Engineer: The chemical problem here is a long helical surface that mixes two characters. Leucines, phenylalanines and a loop tryptophan want greasy partners, while lysines, arginines and a histidine sit among them and want something polar or negative. The target is the DUF5082 domain-containing protein from Streptococcus, and the binder is a 79-residue minibinder with three helices.
Target sequence: MGKIVDNEIYAQNARNCQINGDQKKQEADNAGAKIERLNAAKKILEEQLVLLNGKIDGAEKFFNGSAGDWKGDLKNECKFHFERGIKNLSEMENNYQDTLKNINGELVKLKASQIDLLGAAQSFWDQAQSWWNSIQ
Starting binder: DEEEEEIEERIEALLDIWDNWIKVYLQDGSMKGKLEQLVNSDDDFDVDDLRRLLQRQRKNVDFVFYIMKEMLEAAEELE

Co-folded model of the target and the binder:
């Protein structure tokens, strides 16, 4: 009678530990999926940043080679708008760089979280086994 | 000079296109917001949507360079 009741308590504790371990594993898998999405997004953004930087550099060289000798009100207006356009493109480049920095920071956090969650899952699974082993 | 007046009119038209385009397409704050959402969201973000968004932005940048080139060529024709 007492051993049968104790064994049922041990079995329930083992099942609860298994459920908790499985939940931690699912959370780790969710972190892993986001890591994959951020790595893919990072690659795409890096490719676009290279292209954007190349266009900005080419525009700066073309403008500096052509516009340095400009005189007159209308030419000065064109120069102002060209310089403003280059500034706006540089701000876009900075936004891409800031986003990459933020992606890298989030990846560090997610990878650390994933390791911790997998460790917690294993700890719960070890506890479940200990409860199973306690059954007589 | 009638030729010079035509060049000046072309430059003014290009400047109008440029100013309107910058306000609408290049300074769009929604792109920055979408990029920030990418980092902070737990939602299943479709990477192909990001690719299409950045490809559209690249086409906008290409149009900016086309207009810049046209303005510089017209301005170089003035004395």
How does the starting design meet that surface?

Analyst: First, a caution: the structures and the binding outcomes we discuss are all computed, and none is measured. In the starting model, binder helix 3 carries much of the interface, with Val61 on target Leu52, Leu89 and Met92, and Leu72 on target Phe62, Trp70 and Phe82. Helix 1 sets Leu15 and Trp18 against target His81, and helix 2 places Leu35 on target Tyr96 and Thr99. Binder aspartates answer the positive charges: Asp19 pairs with Arg84, Asp42 with Lys34, Asp44 with Arg37 and Asp62 with Lys55. This is our first baseline.

Engineer: Step 1 joins D42S, in the loop before helix 3, with A75E, near the end of helix 3. Is it correct to say that D42S + A75E is predicted to outperform the baseline in binding the target?

Analyst: Incorrect; it is predicted to underperform, so the baseline stays. Asp42 gives up its salt bridge with target Lys34, and Ser42 finds no steady contact. Glu75 still packs on target Trp70 and now on Lys75, but the backbone hydrogen bond from position 75 to Lys75 is lost. Neutral serine can't answer a lysine's charge, which may contribute, though binder Asp43 picks up a bridge to Lys34.

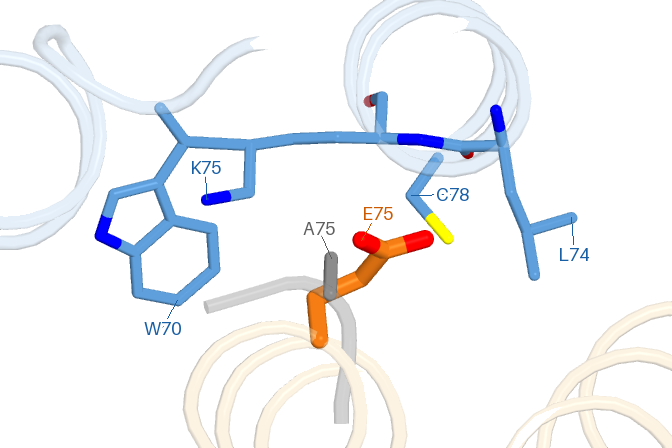
Close-up of A75E, with the old side chain in gray, the new one in orange and the target's Trp70, Leu74, Lys75 and Cys78 in blue. In every panel, a dashed line is a polar contact in that particular model; the text follows the consensus of the predictions, so the two can differ.

Engineer: Step 2 is K32I + D42G, one mutation in helix 2 and one in the same loop. Does this variant enhance predicted binding to the target?

Analyst: No, it is predicted to reduce binding, and the baseline stays. Position 32 only grazes target Asn95 with either side chain. At position 42 the salt bridge with Lys34 goes, and Gly42 offers a backbone hydrogen bond to target Arg37 instead. Asp43 again bridges to Lys34, but Val39 and Ser41 lose their backbone hydrogen bonds to that lysine. Glycine has no side chain to carry a charge, a possible part of the loss.

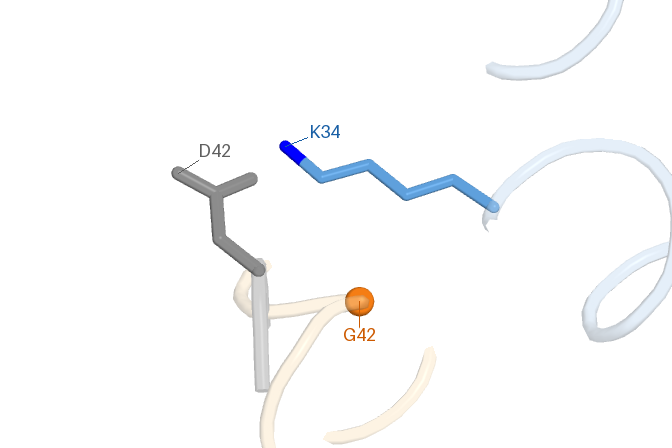
Close-up of D42G near the target's Lys34.

Engineer: Step 3 is V64L + L72I, both in helix 3. Does it leave predicted binding unchanged?

Analyst: No, binding is predicted to go up, and this variant becomes the new baseline. Leu72 packs on target Phe62, Trp70 and Phe82; Ile72 keeps Phe62 and Trp70, adds Phe63 and Ser66, and lets Phe82 go, while binder Trp18 now reaches Phe82. Position 64 goes from a light touch on target Leu89 to no steady contact. Isoleucine probably suits this aromatic pocket because it stays greasy, but the pair isn't separated.

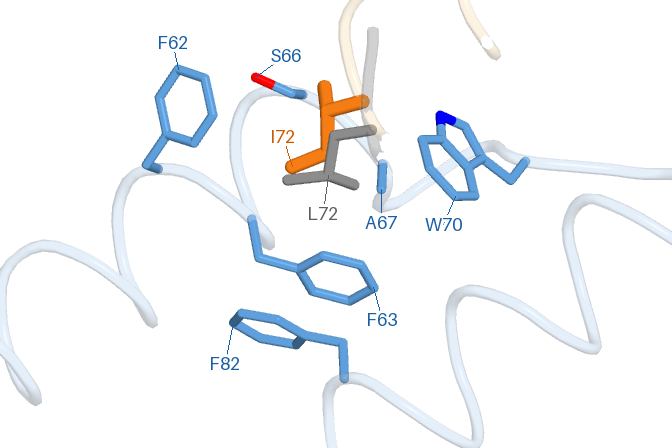
Close-up of L72I with the target's Phe62, Phe63, Ser66, Ala67, Trp70 and Phe82.

Engineer: Step 4 is L26Q + F65I, in helix 1 and helix 3. Does it gain or lose predicted affinity against the new baseline?

Analyst: Neither; predicted affinity is about the same, so the baseline stays. Leu26 packs on target Leu89 and Met92, and Gln26 makes no steady contact. Phe65 packs on target Ala59, whereas Ile65 packs on Lys55 and Leu89. Polar glutamine is a poor match for those greasy neighbors, so one change may offset the other, but the pairing can't prove it.

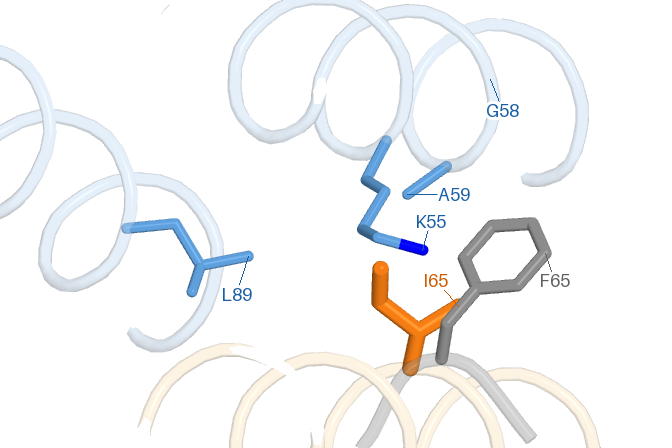
Close-up of F65I with the target's Lys55, Gly58, Ala59 and Leu89.

Engineer: Step 5 is F45I + V61T, in the loop and in the middle of helix 3. Is it correct to say that it is predicted to outperform the baseline?

Analyst: Incorrect; it is predicted to underperform, and the baseline stays. Phe45 packs on target Arg37 and Ala41, and Ile45 holds neither steadily. Val61 packs on target Leu52, Leu89 and Met92, but Thr61 keeps only Leu89. Threonine's polar hydroxyl is a likely handicap in such a greasy spot.

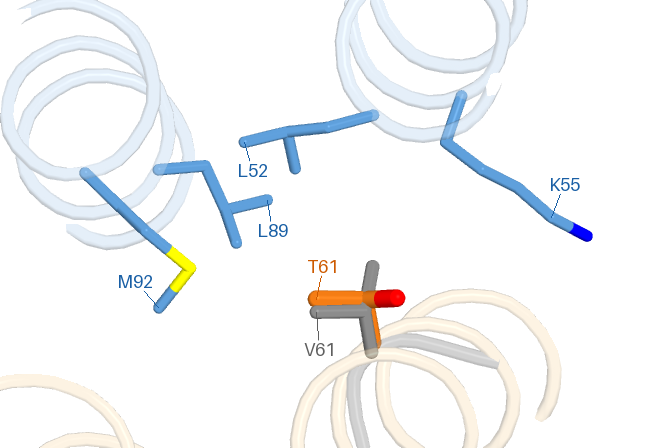
Close-up of V61T with the target's Leu52, Lys55, Leu89 and Met92.

Engineer: Step 6 keeps F45I but pairs it with L50F, in helix 3. Does F45I + L50F enhance predicted binding?

Analyst: No, predicted binding is essentially unaltered, and the baseline stays. Ile45 again lacks a steady contact. Leu50 packs on target Ala41; Phe50 keeps that and adds Leu45. Elsewhere, binder Leu35 loses target Tyr96. The larger ring's extra greasy contact may make up for what is lost, though the pair leaves that open.

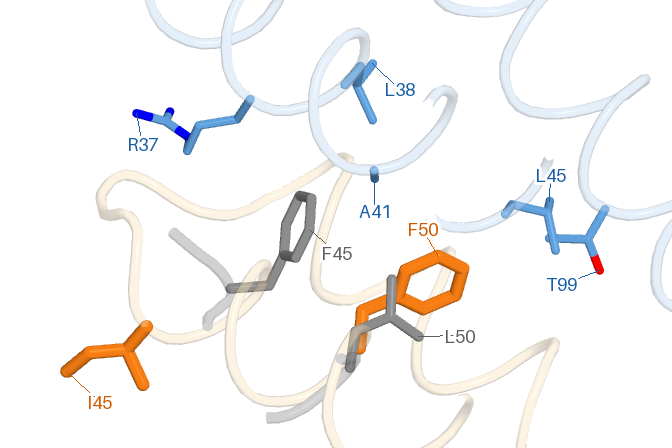
Close-up of L50F and F45I with the target's Arg37, Leu38, Ala41, Leu45 and Thr99.

Engineer: Step 7 is L15Y + R58K, in helix 1 and helix 3. Does it leave predicted binding unchanged?

Analyst: Yes, about unchanged by prediction, so the baseline stays. Tyr15 keeps Leu15's packing on target Glu77, Cys78 and His81, and its side chain adds hydrogen bonds to the backbone of Leu74 and Cys78. Lys58 packs on target Leu51, just as Arg58 does. Meanwhile binder Trp18 loses Phe82 and Asp19 loses its packing on His81, which may cancel tyrosine's polar gains.

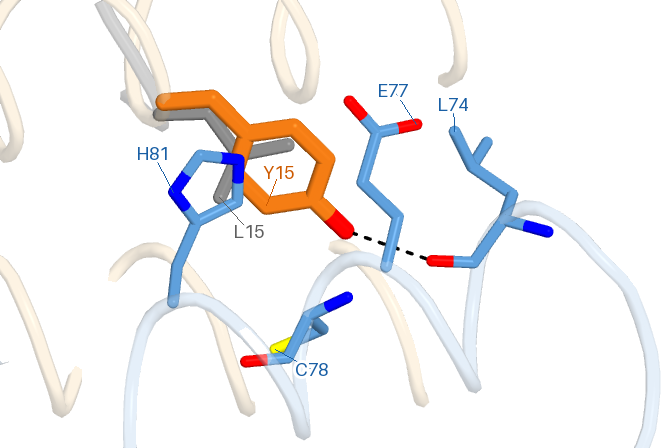
Close-up of L15Y with the target's Leu74, Glu77, Cys78 and His81.

Engineer: Step 8 is Q27S + L50N, in helix 1 and helix 3. Does it gain or lose predicted affinity compared with the baseline?

Analyst: It is predicted to lose affinity, and the baseline stays. Gln27 hydrogen-bonds to target Asn88, and the shorter Ser27 has no steady contact. Leu50's packing on target Ala41 fades to a faint touch with Asn50. A polar amide is a weak substitute for leucine against alanine, so both positions plausibly contribute.

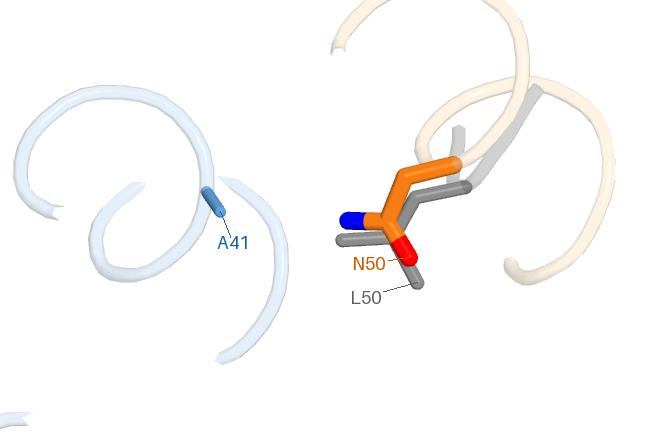
Close-up of L50N beside the target's Ala41.

Engineer: Step 9 is W18Y + I72H, in helix 1 and helix 3. Is it correct to say that it is predicted to outperform the baseline?

Analyst: Incorrect; it is predicted to underperform, and the baseline stays. Tyr18 keeps the side-chain hydrogen bond to the backbone of target His81 and the packing on His81 and Gly85, but loses Phe82. His72 keeps Phe62, Ser66 and Trp70 while losing Phe63. Histidine is more polar than isoleucine, which may count against it among these aromatics.

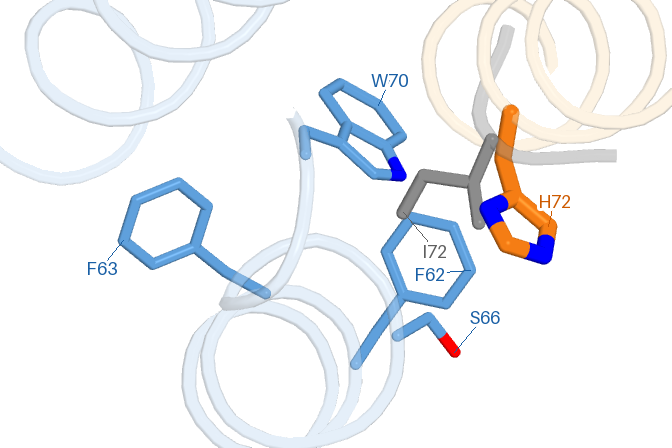
Close-up of I72H with the target's Phe62, Phe63, Ser66 and Trp70.

Engineer: Step 10 is I22K + L35W, in helix 1 and helix 2. Does this variant enhance predicted binding?

Analyst: No, it is predicted to reduce binding by a large margin, and the baseline stays. Ile22 packs on target Gly85 and Asn88, but Lys22 ends up close to target Arg84. Leu35 packs on Tyr96 and Thr99; Trp35 keeps Thr99, trades Tyr96 for Ala41, Leu45 and Ile103, and isn't visibly short of partners. Repulsion between the like charges of Lys22 and Arg84 is the plainest suspect, though tryptophan's share is unknown.

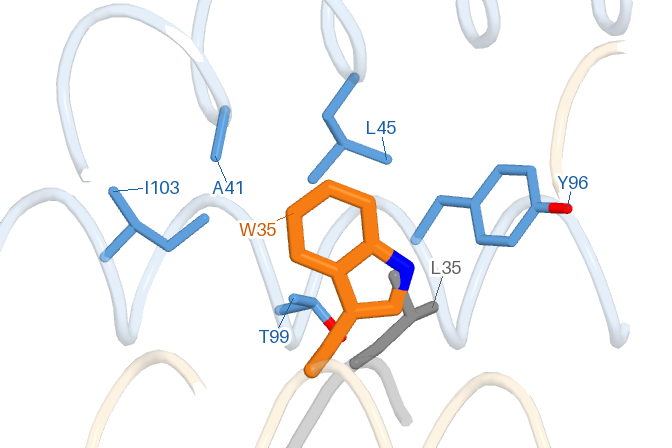
Close-up of L35W with the target's Ala41, Leu45, Tyr96, Thr99 and Ile103.

Engineer: Step 11 brings back L50F, now with L78K at the far end of the binder. Does L50F + L78K leave predicted binding unchanged?

Analyst: Yes, the prediction is roughly level, and the baseline stays. Phe50 keeps target Ala41 and adds Ile44. Leu78 only brushes target Leu74 and Lys75, and Lys78 still brushes Leu74. Phenylalanine is as greasy a partner as leucine here, which fits the level result.

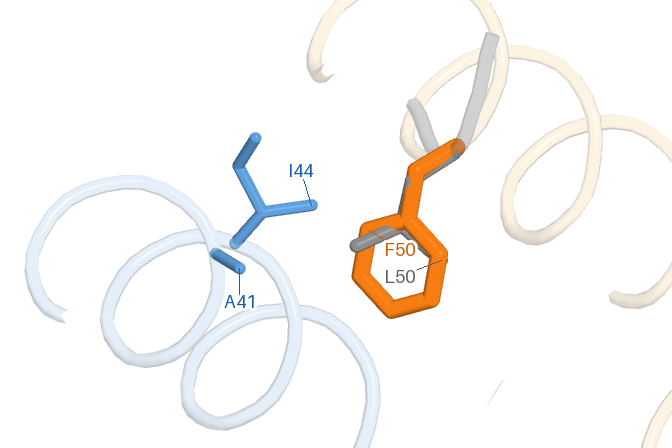
Close-up of L50F with the target's Ala41 and Ile44.

Engineer: Step 12 is F45M + L54Y, in the loop and helix 3. Does it gain or lose predicted affinity?

Analyst: It is predicted to lose a great deal of affinity, so the baseline stays. Met45 slips to a light touch on target Arg37 and leaves Ala41. Tyr54 keeps Leu54's contacts with target Leu45, Gln48 and Tyr96 and even adds Ile44. In helix 1, Ile22 and Gln27 both lose Asn88, and Leu26 loses Met92. The contacts at the mutated positions don't account for so large a drop.

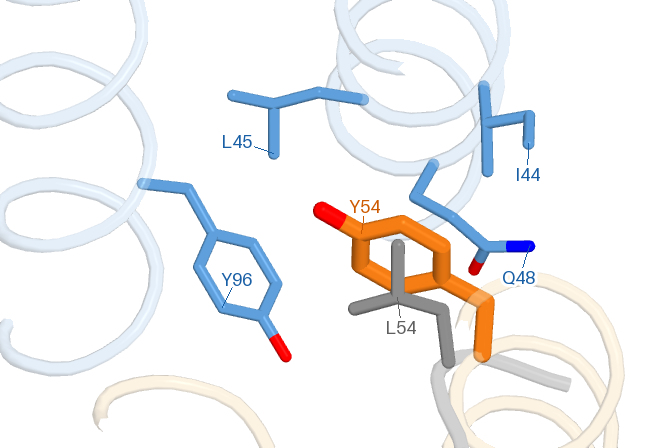
Close-up of L54Y with the target's Ile44, Leu45, Gln48 and Tyr96.

Engineer: Step 13 is W18I + F45I, in helix 1 and the loop. Is it correct to say that it is predicted to outperform the baseline?

Analyst: Correct; it is predicted to outperform it, and it becomes the new baseline. Ile18 keeps only the packing on target His81, losing Phe82, Gly85 and the hydrogen bond to His81's backbone. Ile45 packs on target Arg37 and Leu38. Even Asp42's bridge to Lys34 disappears, while Ile22 gains Arg84 and Leu64 gains Leu89. The contacts don't clearly explain the gain, and F45I shows none in steps 5 and 6 with other partners.

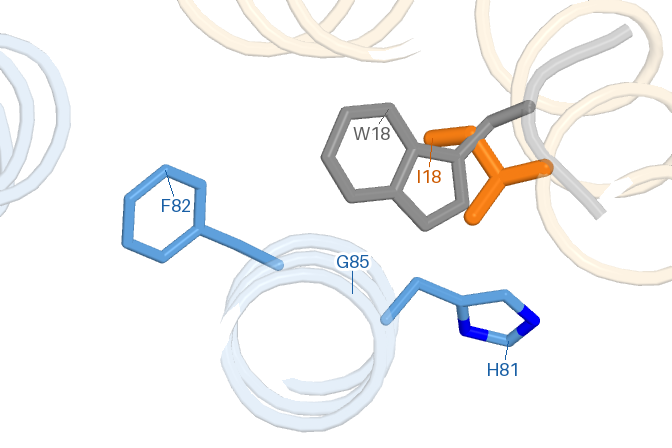
Close-up of W18I with the target's His81, Phe82 and Gly85.

Engineer: Step 14 is R58K + V61L, both in helix 3. Does it enhance predicted binding over this newer baseline?

Analyst: No, it is predicted to reduce binding sharply, and the baseline stays. Lys58 packs on target Leu51, where Arg58 merely skims Gln48. Leu61 holds Leu89 and Met92 but loses Leu52, the same contact that V61T loses in step 5. Nearby, Leu64 lets go of Leu89. Leucine is bulkier than valine and may fit less well, although R58K is not ruled out.

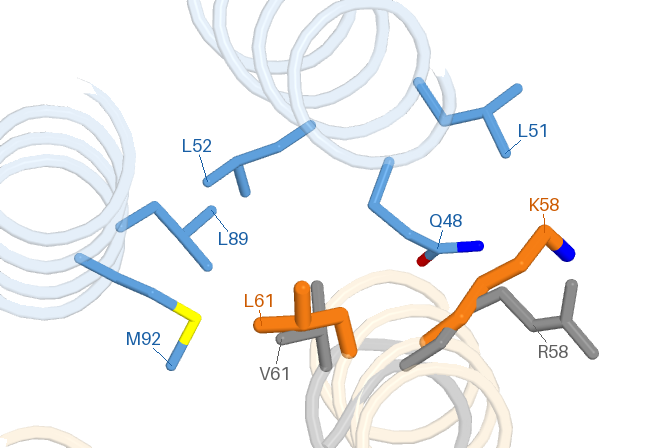
Close-up of V61L and R58K with the target's Gln48, Leu51, Leu52, Leu89 and Met92.

Engineer: Step 15 is E8D + L50I, in helix 1 and helix 3. Does it leave predicted binding unchanged?

Analyst: No, binding is predicted to go down, and the baseline stays. Glu8 packs on target Leu74, and Asp8 hardly reaches it. Ile50 has no steady contact where Leu50 packs on Ala41. Aspartate's shorter side chain is a plausible cause of the first loss, but how much each mutation matters is unresolved.

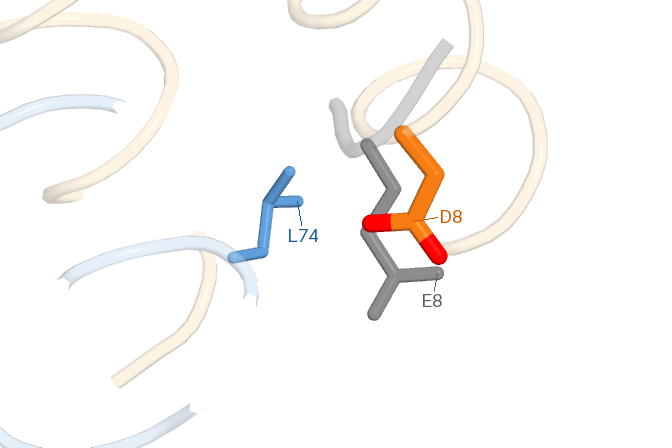
Close-up of E8D beside the target's Leu74.

Engineer: Step 16 is I22W + L50K, in helix 1 and helix 3. Does it gain or lose predicted affinity?

Analyst: It is predicted to lose affinity heavily, and the baseline stays. In the baseline, Ile22 packs on target Arg84 and Asn88, and Leu50 on Ala41. The variant's placement on the target is too uncertain to read new contacts from. A charged lysine facing alanine is a reasonable suspect, but tryptophan's bulk may matter as well.

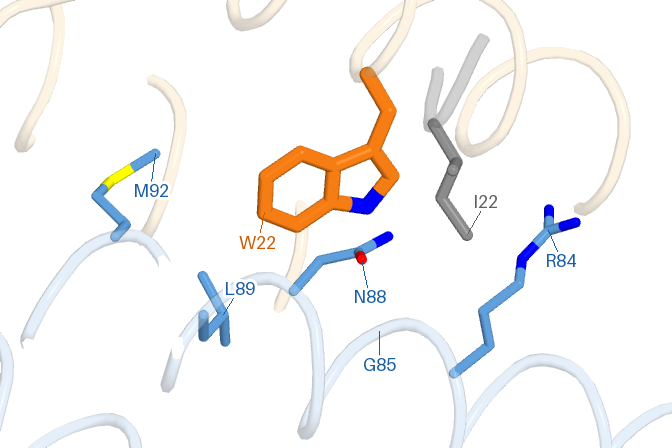
Close-up of I22W with the target's Arg84, Gly85, Asn88, Leu89 and Met92.

Engineer: Step 17 is L35A + D62V, in helix 2 and helix 3. Is it correct to say that it is predicted to outperform the baseline?

Analyst: Incorrect; it is predicted to underperform, and the baseline stays. Leu35 packs on target Tyr96, while the smaller Ala35 packs on Thr99 instead. Asp62's salt bridge with target Lys55 shrinks to a slight touch from Val62. Valine can't answer a lysine's charge, so that loss probably hurts, with Ala35 a possible contributor.

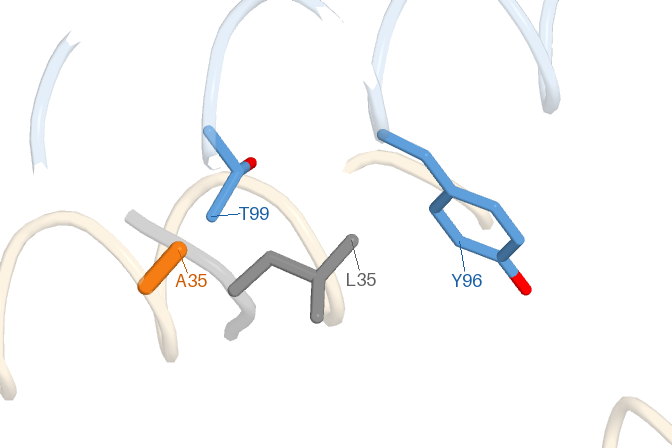
Close-up of L35A with the target's Tyr96 and Thr99.

Engineer: Step 18 returns to F65I, now joined by E76N near the end of helix 3. Does F65I + E76N enhance predicted binding?

Analyst: Yes, it is predicted to enhance binding, and it becomes the new baseline. Ile65 keeps Phe65's packing on target Lys55, Ala59 and Leu89, giving up only Ile56. Glu76 hydrogen-bonds to target Ser66; Asn76's side chain bonds to Ser66's backbone and also to Trp70. Asparagine's neutral, polar amide may suit this spot, but F65I could share the credit.

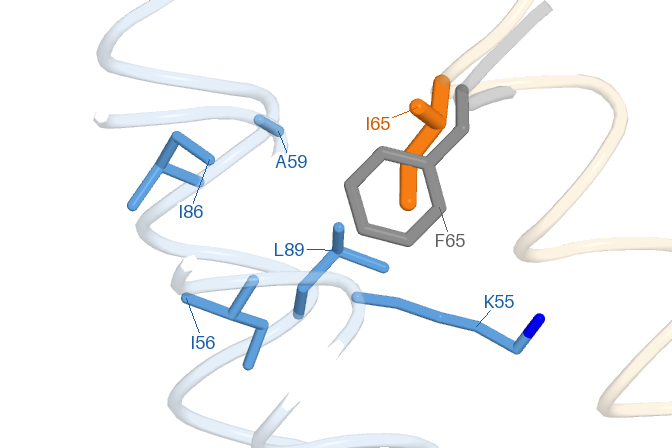
Close-up of F65I with the target's Lys55, Ile56, Ala59, Ile86 and Leu89.

Engineer: Step 19 is V47F + L64F, both in helix 3. Does it leave predicted binding unchanged?

Analyst: No, binding is predicted to go down, and the baseline stays. Phe47 spreads from target Ala40 onto Arg37, Ala41 and Ile44, and Phe64 adds Gly85 to Leu89. Only Ile45's packing on target Leu38 is lost among the neighbors. The contacts don't explain the drop; the bulk of two added rings is one possibility.

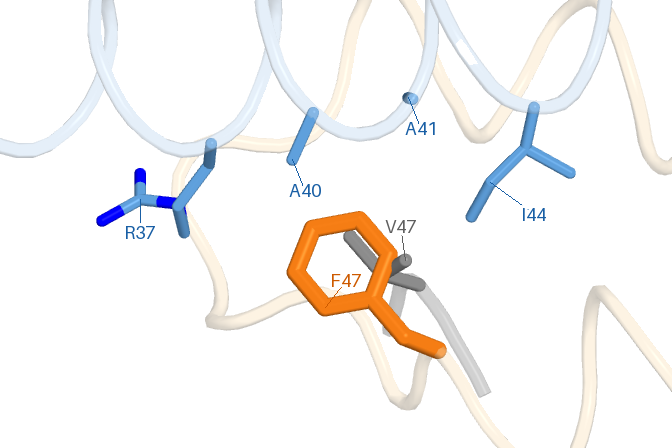
Close-up of V47F with the target's Arg37, Ala40, Ala41 and Ile44.

Engineer: Which design stands as the overall best?

Analyst: The baseline from step 18, which carries W18I, F45I, V64L, F65I, L72I and E76N. It is predicted to bind far better than the starting design.
Final binder: DEEEEEIEERIEALLDIIDNWIKVYLQDGSMKGKLEQLVNSDDDIDVDDLRRLLQRQRKNVDFLIYIMKEMIEAANELE

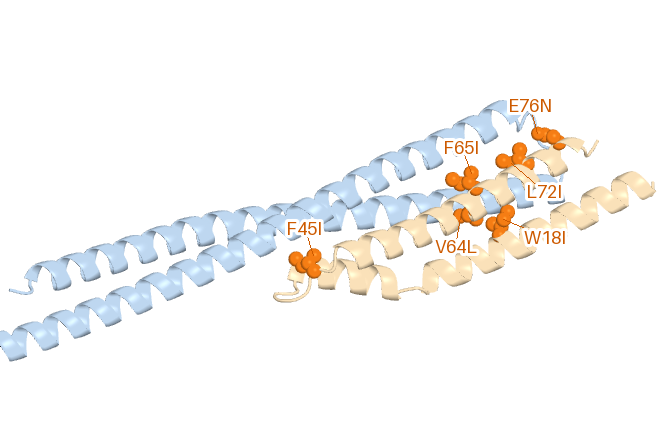
The whole final complex, with the target in pale blue, the binder in pale orange and the side chains that differ from the start as orange spheres.

Engineer: So what does this target want from a binder?

Analyst: The predictions favor a greasy helix 3 with well-fitted side chains. Valine at 61 sits against target Leu52, Leu89 and Met92, and both the polar threonine and the larger leucine appear in weaker variants. Isoleucine at 72 serves the aromatic pocket around Phe62 and Trp70, where histidine comes with a loss. Position 50 wants leucine or phenylalanine against Ala41; asparagine, isoleucine and lysine all appear in losing pairs. Isoleucine at 65 is level in one pair and better in another.

On helix 1, isoleucine at 22 is worth keeping, since lysine near Arg84 and tryptophan both accompany large losses. Isoleucine at 18 belongs to a winning pair, tyrosine to a losing one. On helix 2, leucine at 35 looks safer than alanine or tryptophan. In the loop, isoleucine at 45 is less certain, as its result changes with its partner.

For charge, keep Asp62 facing Lys55 and Asp19 facing Arg84, though position 19 is never varied. Asp42 is a softer case: replacing it accompanies losses, yet its bridge to Lys34 also vanishes in a better variant. Asparagine at 76 is a promising polar partner for Ser66 and Trp70.

What to avoid is positive charge near Arg84, polar groups in the greasy patches, and bulk added just to touch more surface. Step 19 gains contacts and is predicted to weaken, while step 13 gives up several at position 18 and is predicted to improve. Because the mutations come in pairs, most of these preferences are leads to separate one at a time.